Biochemist: The target is a putative endodeoxyribonuclease from a viral metagenome: MAREAVVEISYPGSVISCNHYKYKGGIYTRPEATAWMAELGWTVKELDLDDWKLPLKITVSGEFKDKRSCPDIHNLLKIICDSIEEVTKLNDRDFRTETSEPKITGTLKPVLWIKIEESDIEL

The starting design is a 63-residue minibinder: QVKISDLLEFFIRLAKKYGASPEVFEVMRRRIDNVEPDDEEDKRAKRRFKKFIEEQLEILENQ

The predicted pose of the binder on its target:
Amino acid sequence: MAREAVVEISYPGSVISCNHYKYKGGIYTRPEATAWMAELGWTVKELDLDDWKLPLKITVSGEFKDKRSCPDIHNLLKIICDSIEEVTKLNDRDFRTETSEPKITGTLKPVLWIKIEESDIEL
Amino acid sequence: QVKISDLLEFFIRLAKKYGASPEVFEVMRRRIDNVEPDDEEDKRAKRRFKKFIEEQLEILENQ
């Protein structure tokens, strides 16, 4: 049976959006975003994905206070994939990404859910 | 079970590529404190990792 895991991580705001986490033409990454990448990468490393069948399917969603503070989840895919690539040494062809509908619940602690599924492909 | 040396390797790659900063090292310090080593090799790796992190934070504070 295909393995899957779900990572929950705090959503810190627009600092992790593809438009914001780098500056000076992409040369530098904001320290807060790199720290977030470290959090995510560490959690993903602990999942121990080394022997999972590729490609991995990565589905991103989240829970947010209201529509005003809810990001376009698509804008978060870049930093999420970059984090996972660094920890797994995989690349674009090894992932399939998608987003799913965010939940608006009034939460004071917005989070992302990142589901990682191994391939179903039989050997 | 993930080895602590593999976690250190990841951290070094991340810091080299995206920048070393107090914020990044604070994440690593917090996370490493919560890892229980599996064997003597892991215990030594954890001690080295923690020493490395404290040394880097001290350097960054003295800039």

Where do they meet?

Structural biologist: Binder helices 1 and 2 cover a mostly helical site. Target Ala38, Gly41 and Trp42 offer a nonpolar surface, bordered by acidic Glu39, Glu46 and Glu86. All structures and binding outcomes here are computed predictions, not measurements.

Biochemist: What happens in round 1, with Val2 to Pro and Glu23 to Pro?

Structural biologist: The predicted effect is positive, making this the parent, the design that further mutations build on. Pro2, in a loop, keeps valine's contacts with target Lys45 and Glu46. Pro23, in helix 2, still rests on target Pro31 but removes a negative charge near target Glu32. Less repulsion may explain the gain, though neither mutation is tested alone.

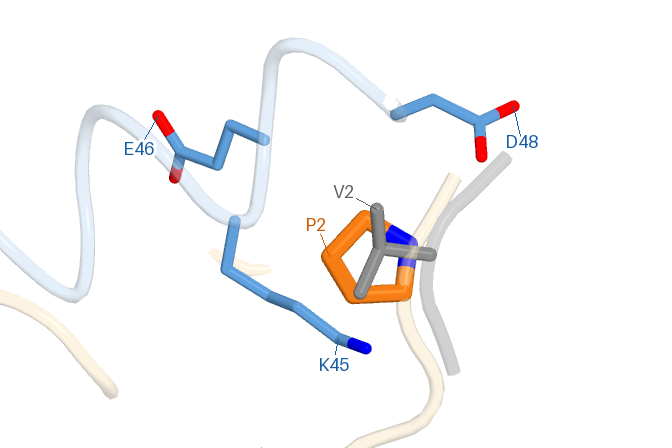
Val2 to Pro near target Lys45, Glu46 and Asp48, with the old side chain gray, the new one orange and target residues blue. In every panel, a dashed line is a polar contact in that particular model; the text counts only contacts that most of the models share.

Biochemist: How about Leu14 to Met and Ile53 to Leu in round 2?

Structural biologist: Predicted affinity decreases, so the parent stays. In helix 1, Leu14 touches target Thr34, Met37, Ala38 and Glu86; methionine keeps only Met37 and Glu86, suggesting that branched leucine fits better. Binder position 53, in helix 3, makes no consistent target contact either way.

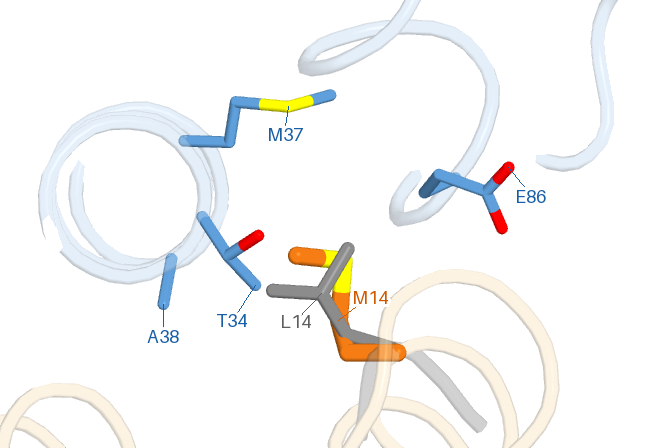
Leu14 to Met beside target Thr34, Met37, Ala38 and Glu86.

Biochemist: And round 3, with Arg31 to His, Val35 to His and Glu36 to Pro?

Structural biologist: The combination is computed to be unfavorable and is dropped. From helix 2, Arg31 forms salt bridges with target Glu39 and Glu46, hydrogen-bonds to Thr43 and lies against Trp42. The shorter histidine touches Trp42 and hydrogen-bonds to Glu39, without the salt bridges. In the following binder loop, His35 loses valine's contact with target Trp42, while position 36 stays off the interface.

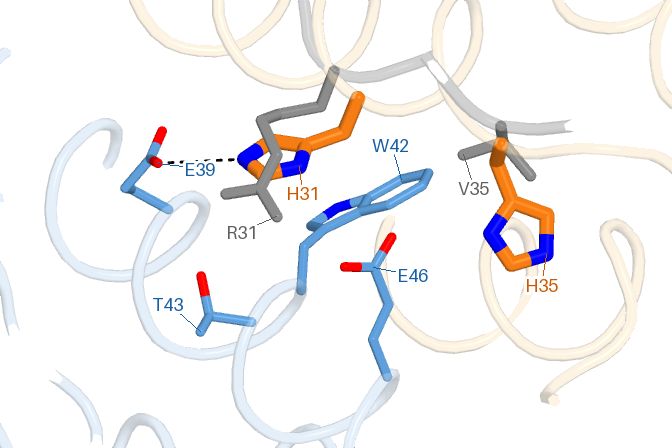
Arg31 to His and Val35 to His, with target Glu39, Trp42, Thr43 and Glu46.

Biochemist: Round 4 pairs Val24 to Met with Arg31 to Lys. What follows?

Structural biologist: The predicted effect is negative, and neither is kept. Lysine retains target Glu39 and Trp42 but misses Glu46 and Thr43, so charge alone may not replace arginine's broad hydrogen-bonding tip. Met24, in helix 2, keeps target Thr34 but loses Ala35.

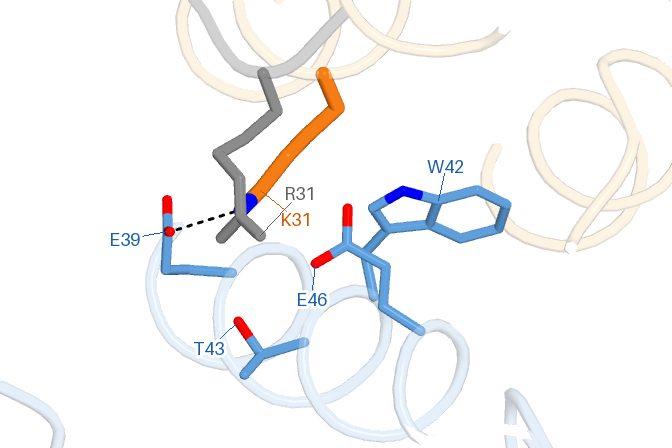
Arg31 to Lys near target Glu39, Trp42, Thr43 and Glu46.

Biochemist: What about Val24 to Leu, Met28 to Phe and Glu55 to Arg in round 5?

Structural biologist: Predicted affinity increases greatly, and this becomes the parent. Phe28, in helix 2, reaches target Ala38, where methionine has no lasting contact. Leu24 keeps target Thr34 and loses Ala35, while position 55, in helix 3, stays off the interface. Binder Pro2 and Asp6 now meet target Trp42, although Leu7 and Leu14 shed some packing. The ring plausibly fills space over the small alanine, but the credit belongs to the set.

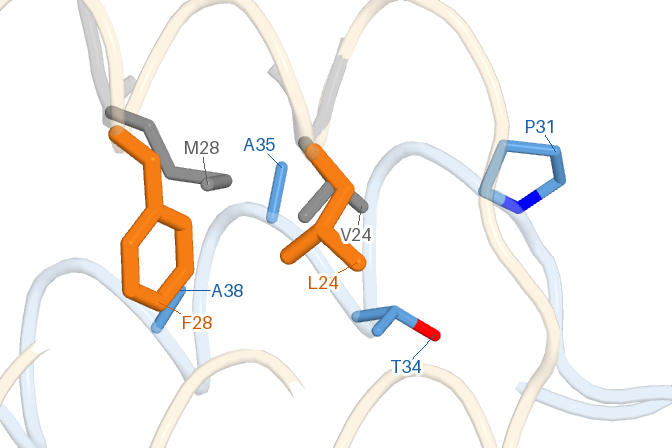
Val24 to Leu and Met28 to Phe, with target Pro31, Thr34, Ala35 and Ala38.

Biochemist: How does round 6 fare, with Asp6 to Val, Phe10 to Met and Val35 to Phe?

Structural biologist: It is computed to be strongly unfavorable, leaving the parent unchanged. In helix 1, Phe10 spans target Ala38, Gly41, Trp42, Glu86 and Val87; methionine misses Glu86. Val6 preserves aspartate's contacts with target Trp42 and Lys45, but Phe35 loses Trp42. Nonpolar character alone seems insufficient without the matching shape.

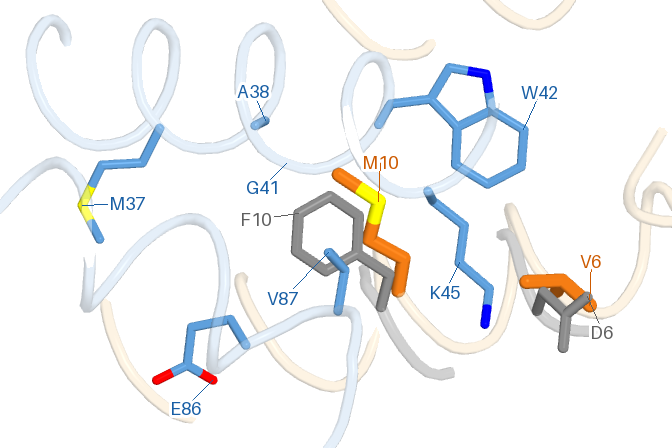
Phe10 to Met and Asp6 to Val near target Ala38, Trp42, Lys45 and Glu86.

Biochemist: And Arg13 to Trp with Arg30 to Tyr in round 7?

Structural biologist: Predicted affinity decreases sharply, and both are discarded. Arg13, in helix 1, pairs with target Glu86's charge and hydrogen-bonds to its backbone. Tryptophan still hydrogen-bonds to that residue, but the salt bridge goes, as does binder Lys17's. In helix 2, Tyr30 gives up arginine's salt bridge to target Glu39. These acids appear to favor positive partners.

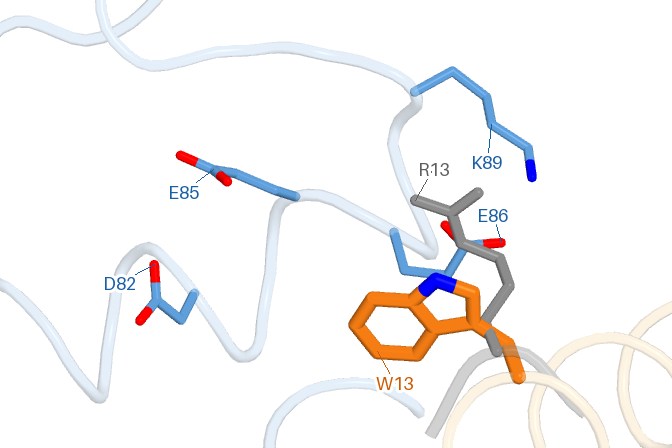
Arg13 to Trp beside target Asp82, Glu85, Glu86 and Lys89.

Biochemist: What do Pro2 to Lys and Phe10 to His do in round 8?

Structural biologist: Their predicted effect is strongly negative, so the parent stands. Lys2 loses target Lys45, perhaps through repulsion. His10 loses target Glu86 and puts a polar ring on a largely nonpolar patch. Binder Arg31 also loses its salt bridge to target Glu46.

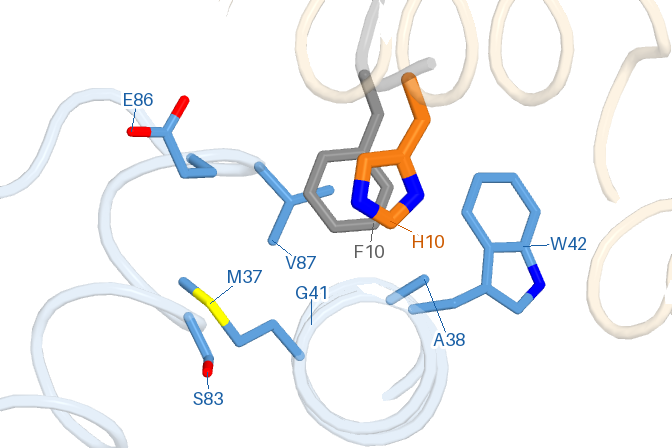
Phe10 to His near target Ala38, Gly41, Trp42, Glu86 and Val87.

Biochemist: Round 9 brings Pro2 to Phe, Arg30 to His and Arg31 to Tyr. The result?

Structural biologist: The set is computed to be highly unfavorable and is dropped. Phe2 misses target Lys45, and His30 disengages from target Glu39. Tyr31 lies against target Glu39 and Trp42 but cannot replace arginine's salt bridges, which probably leaves the acidic border poorly matched.

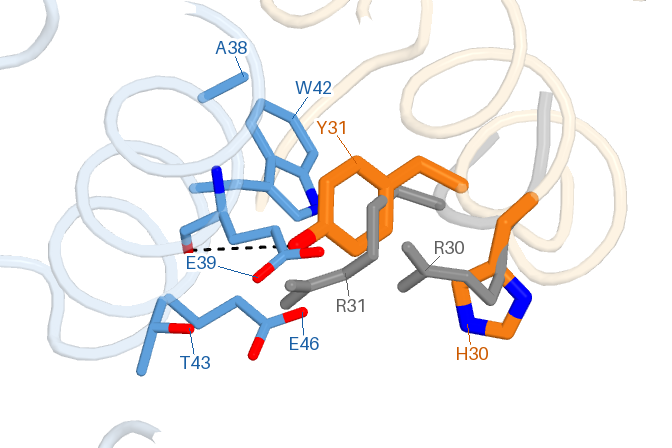
Arg31 to Tyr and Arg30 to His, with target Glu39, Trp42 and Glu46.

Biochemist: What about round 10: Phe28 to Ile, Arg30 to Lys and Arg31 to Pro?

Structural biologist: Predicted affinity decreases greatly, and none is retained. The binder cannot be placed reliably, so the fate of its contacts with target Ala38, Glu39 and Glu46 is unknown. Proline removes a charge and may also distort helix 2.

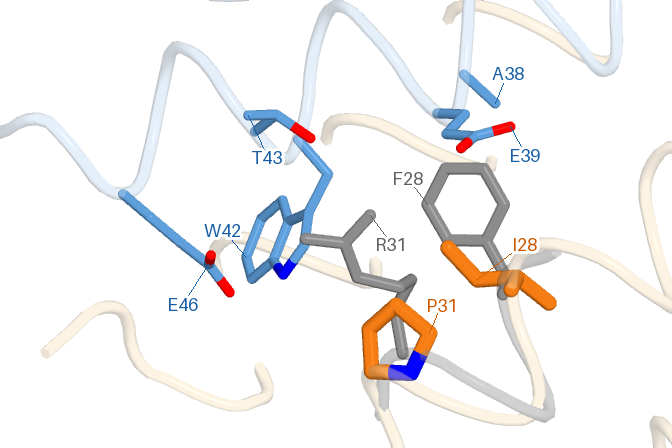
Arg31 to Pro and Phe28 to Ile, with target Ala38, Glu39, Trp42 and Glu46.

Biochemist: And Leu14 to Arg with Arg31 to Ala in round 11?

Structural biologist: The predicted effect is large and negative; the parent remains. The binder sits differently, with neither new residue holding a target contact. Alanine lacks the reach and charge for target Glu39 and Glu46, while Arg14 may be ill suited to leucine's place against target Ala38.

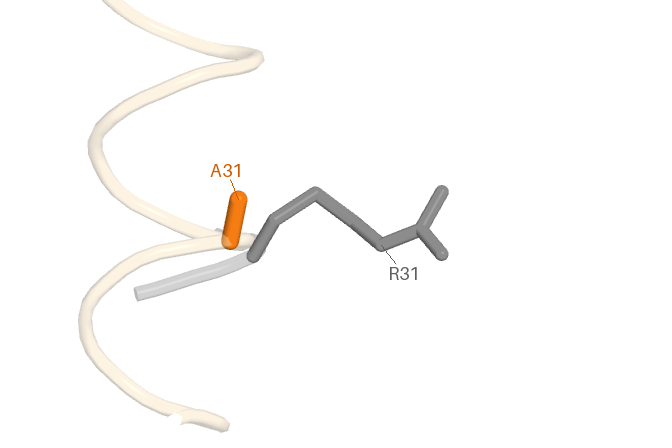
Arg31 to Ala, with the old binder overlaid on the new pose and no target residue close enough to draw.

Biochemist: How do Arg13 to Asn and Tyr18 to Ser fare in round 12?

Structural biologist: They are computed to be very unfavorable and are set aside. Asn13 only grazes target Glu86. Tyr18, in helix 1, covers target Thr29, Thr34 and Met37; serine loses Met37 but hydrogen-bonds to Thr34. That bond apparently cannot offset the lost packing and salt bridge.

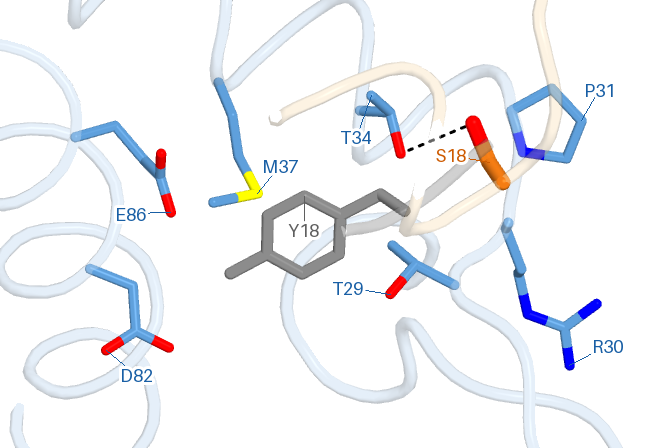
Tyr18 to Ser near target Thr29, Thr34 and Met37.

Biochemist: Round 13 has Leu7 to Ile, Leu14 to Ile and Tyr18 to Pro. What happens?

Structural biologist: Predicted affinity decreases steeply, so the parent is kept. No dependable arrangement emerges to show what becomes of packing against target Trp42, Ala38 and Met37. All these mutations lie in helix 1, which proline and beta-branched isoleucine could destabilize.

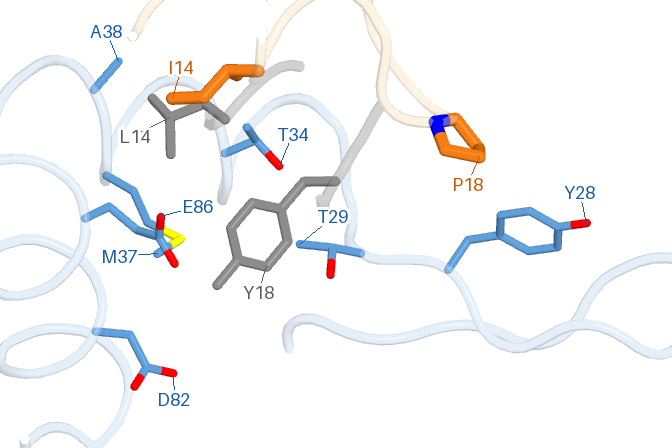
Tyr18 to Pro and Leu14 to Ile, overlaid on the parent's pose near target Thr29, Thr34, Met37 and Ala38.

Biochemist: And round 14, Leu14 to Gln with Ser21 to Tyr?

Structural biologist: The pair has a strongly negative predicted effect and is dropped. Gln14 merely brushes target Ala38 and Glu86, which leucine packs against, while loop residue Tyr21 keeps serine's contact with target Pro31. Poorer packing at binder position 14 is a plausible cause.

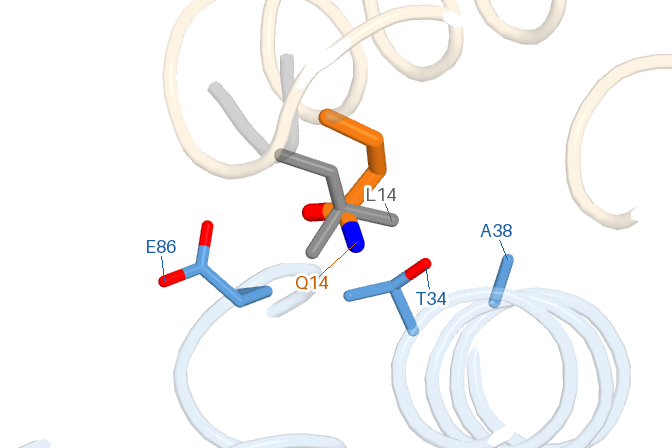
Leu14 to Gln beside target Thr34, Ala38 and Glu86.

Biochemist: What comes of Gln1 to Glu, Arg13 to Gln and Arg31 to Phe in round 15?

Structural biologist: This is computed to be highly unfavorable, and the parent holds. The binder's placement is too uncertain for contacts to explain it. Removing arginines that pair with target Glu86, Glu39 and Glu46, while adding an acid near target Asp48, probably worsens the charge match.

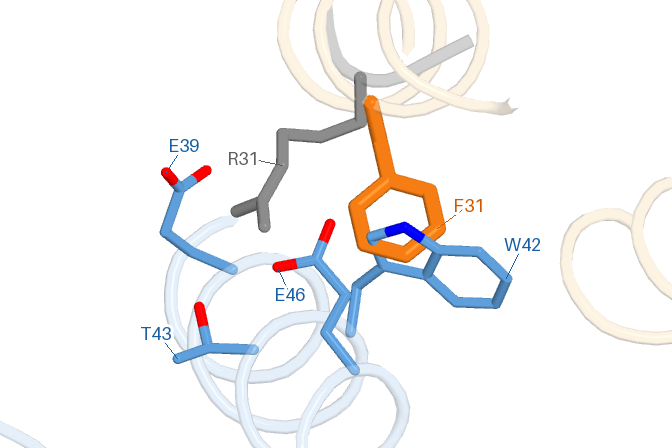
Arg31 to Phe, overlaid on the parent's pose near target Glu39, Trp42, Thr43 and Glu46.

Biochemist: How about Arg13 to Gln and Val27 to Tyr in round 16?

Structural biologist: Predicted affinity decreases greatly, and neither carries forward. Gln13 loses arginine's bonds to target Glu86. In helix 2, Tyr27 keeps valine's packing against target Ala35 and Ala38 and hydrogen-bonds to Glu39, but binder Asp6 and Phe10 lose target Trp42. The larger ring may shift the binder.

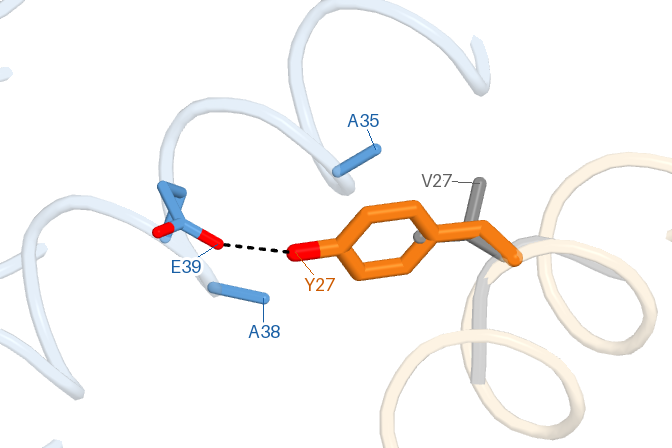
Val27 to Tyr near target Ala35, Ala38 and Glu39, with the old binder overlaid on the new pose.

Biochemist: Which design comes out best?

Structural biologist: The round 5 design, with predicted affinity far above the start. It carries Pro2, Pro23, Leu24, Phe28 and Arg55: QPKISDLLEFFIRLAKKYGASPPLFEVFRRRIDNVEPDDEEDKRAKRRFKKFIERQLEILENQ

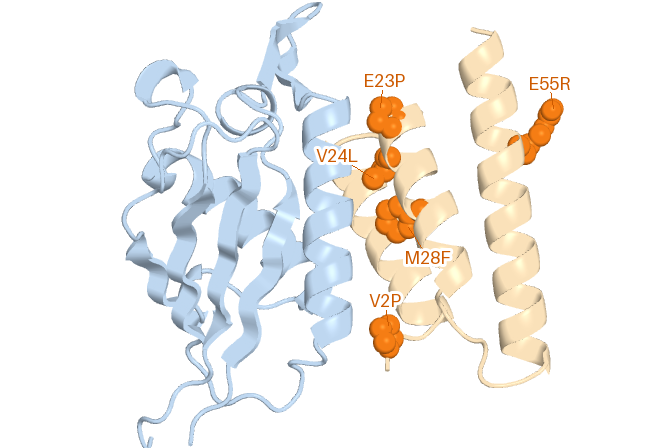
The final complex, with the target pale blue, the binder pale orange and side chains changed from the start as orange spheres.

Biochemist: So what does this target want from a binder?

Structural biologist: The predictions favor a nonpolar center flanked by positive charge, though no mutation is tested alone. Aromatic Phe10 and Phe28 and aliphatic Leu14 and Val27 cover target Ala38. Binder Pro2, Leu7 and Val35 join Phe10 around target Trp42, and Tyr18's ring reaches target Met37. At the edges, binder Arg13 and Lys17 pair with target Glu86, Arg30 with target Glu39, and Arg31 with target Glu39 and Glu46. The predictions favor keeping those arginines and avoiding polar replacements at binder positions 10 and 14, bulky rings at 27 and 35, and proline at 18 or 31.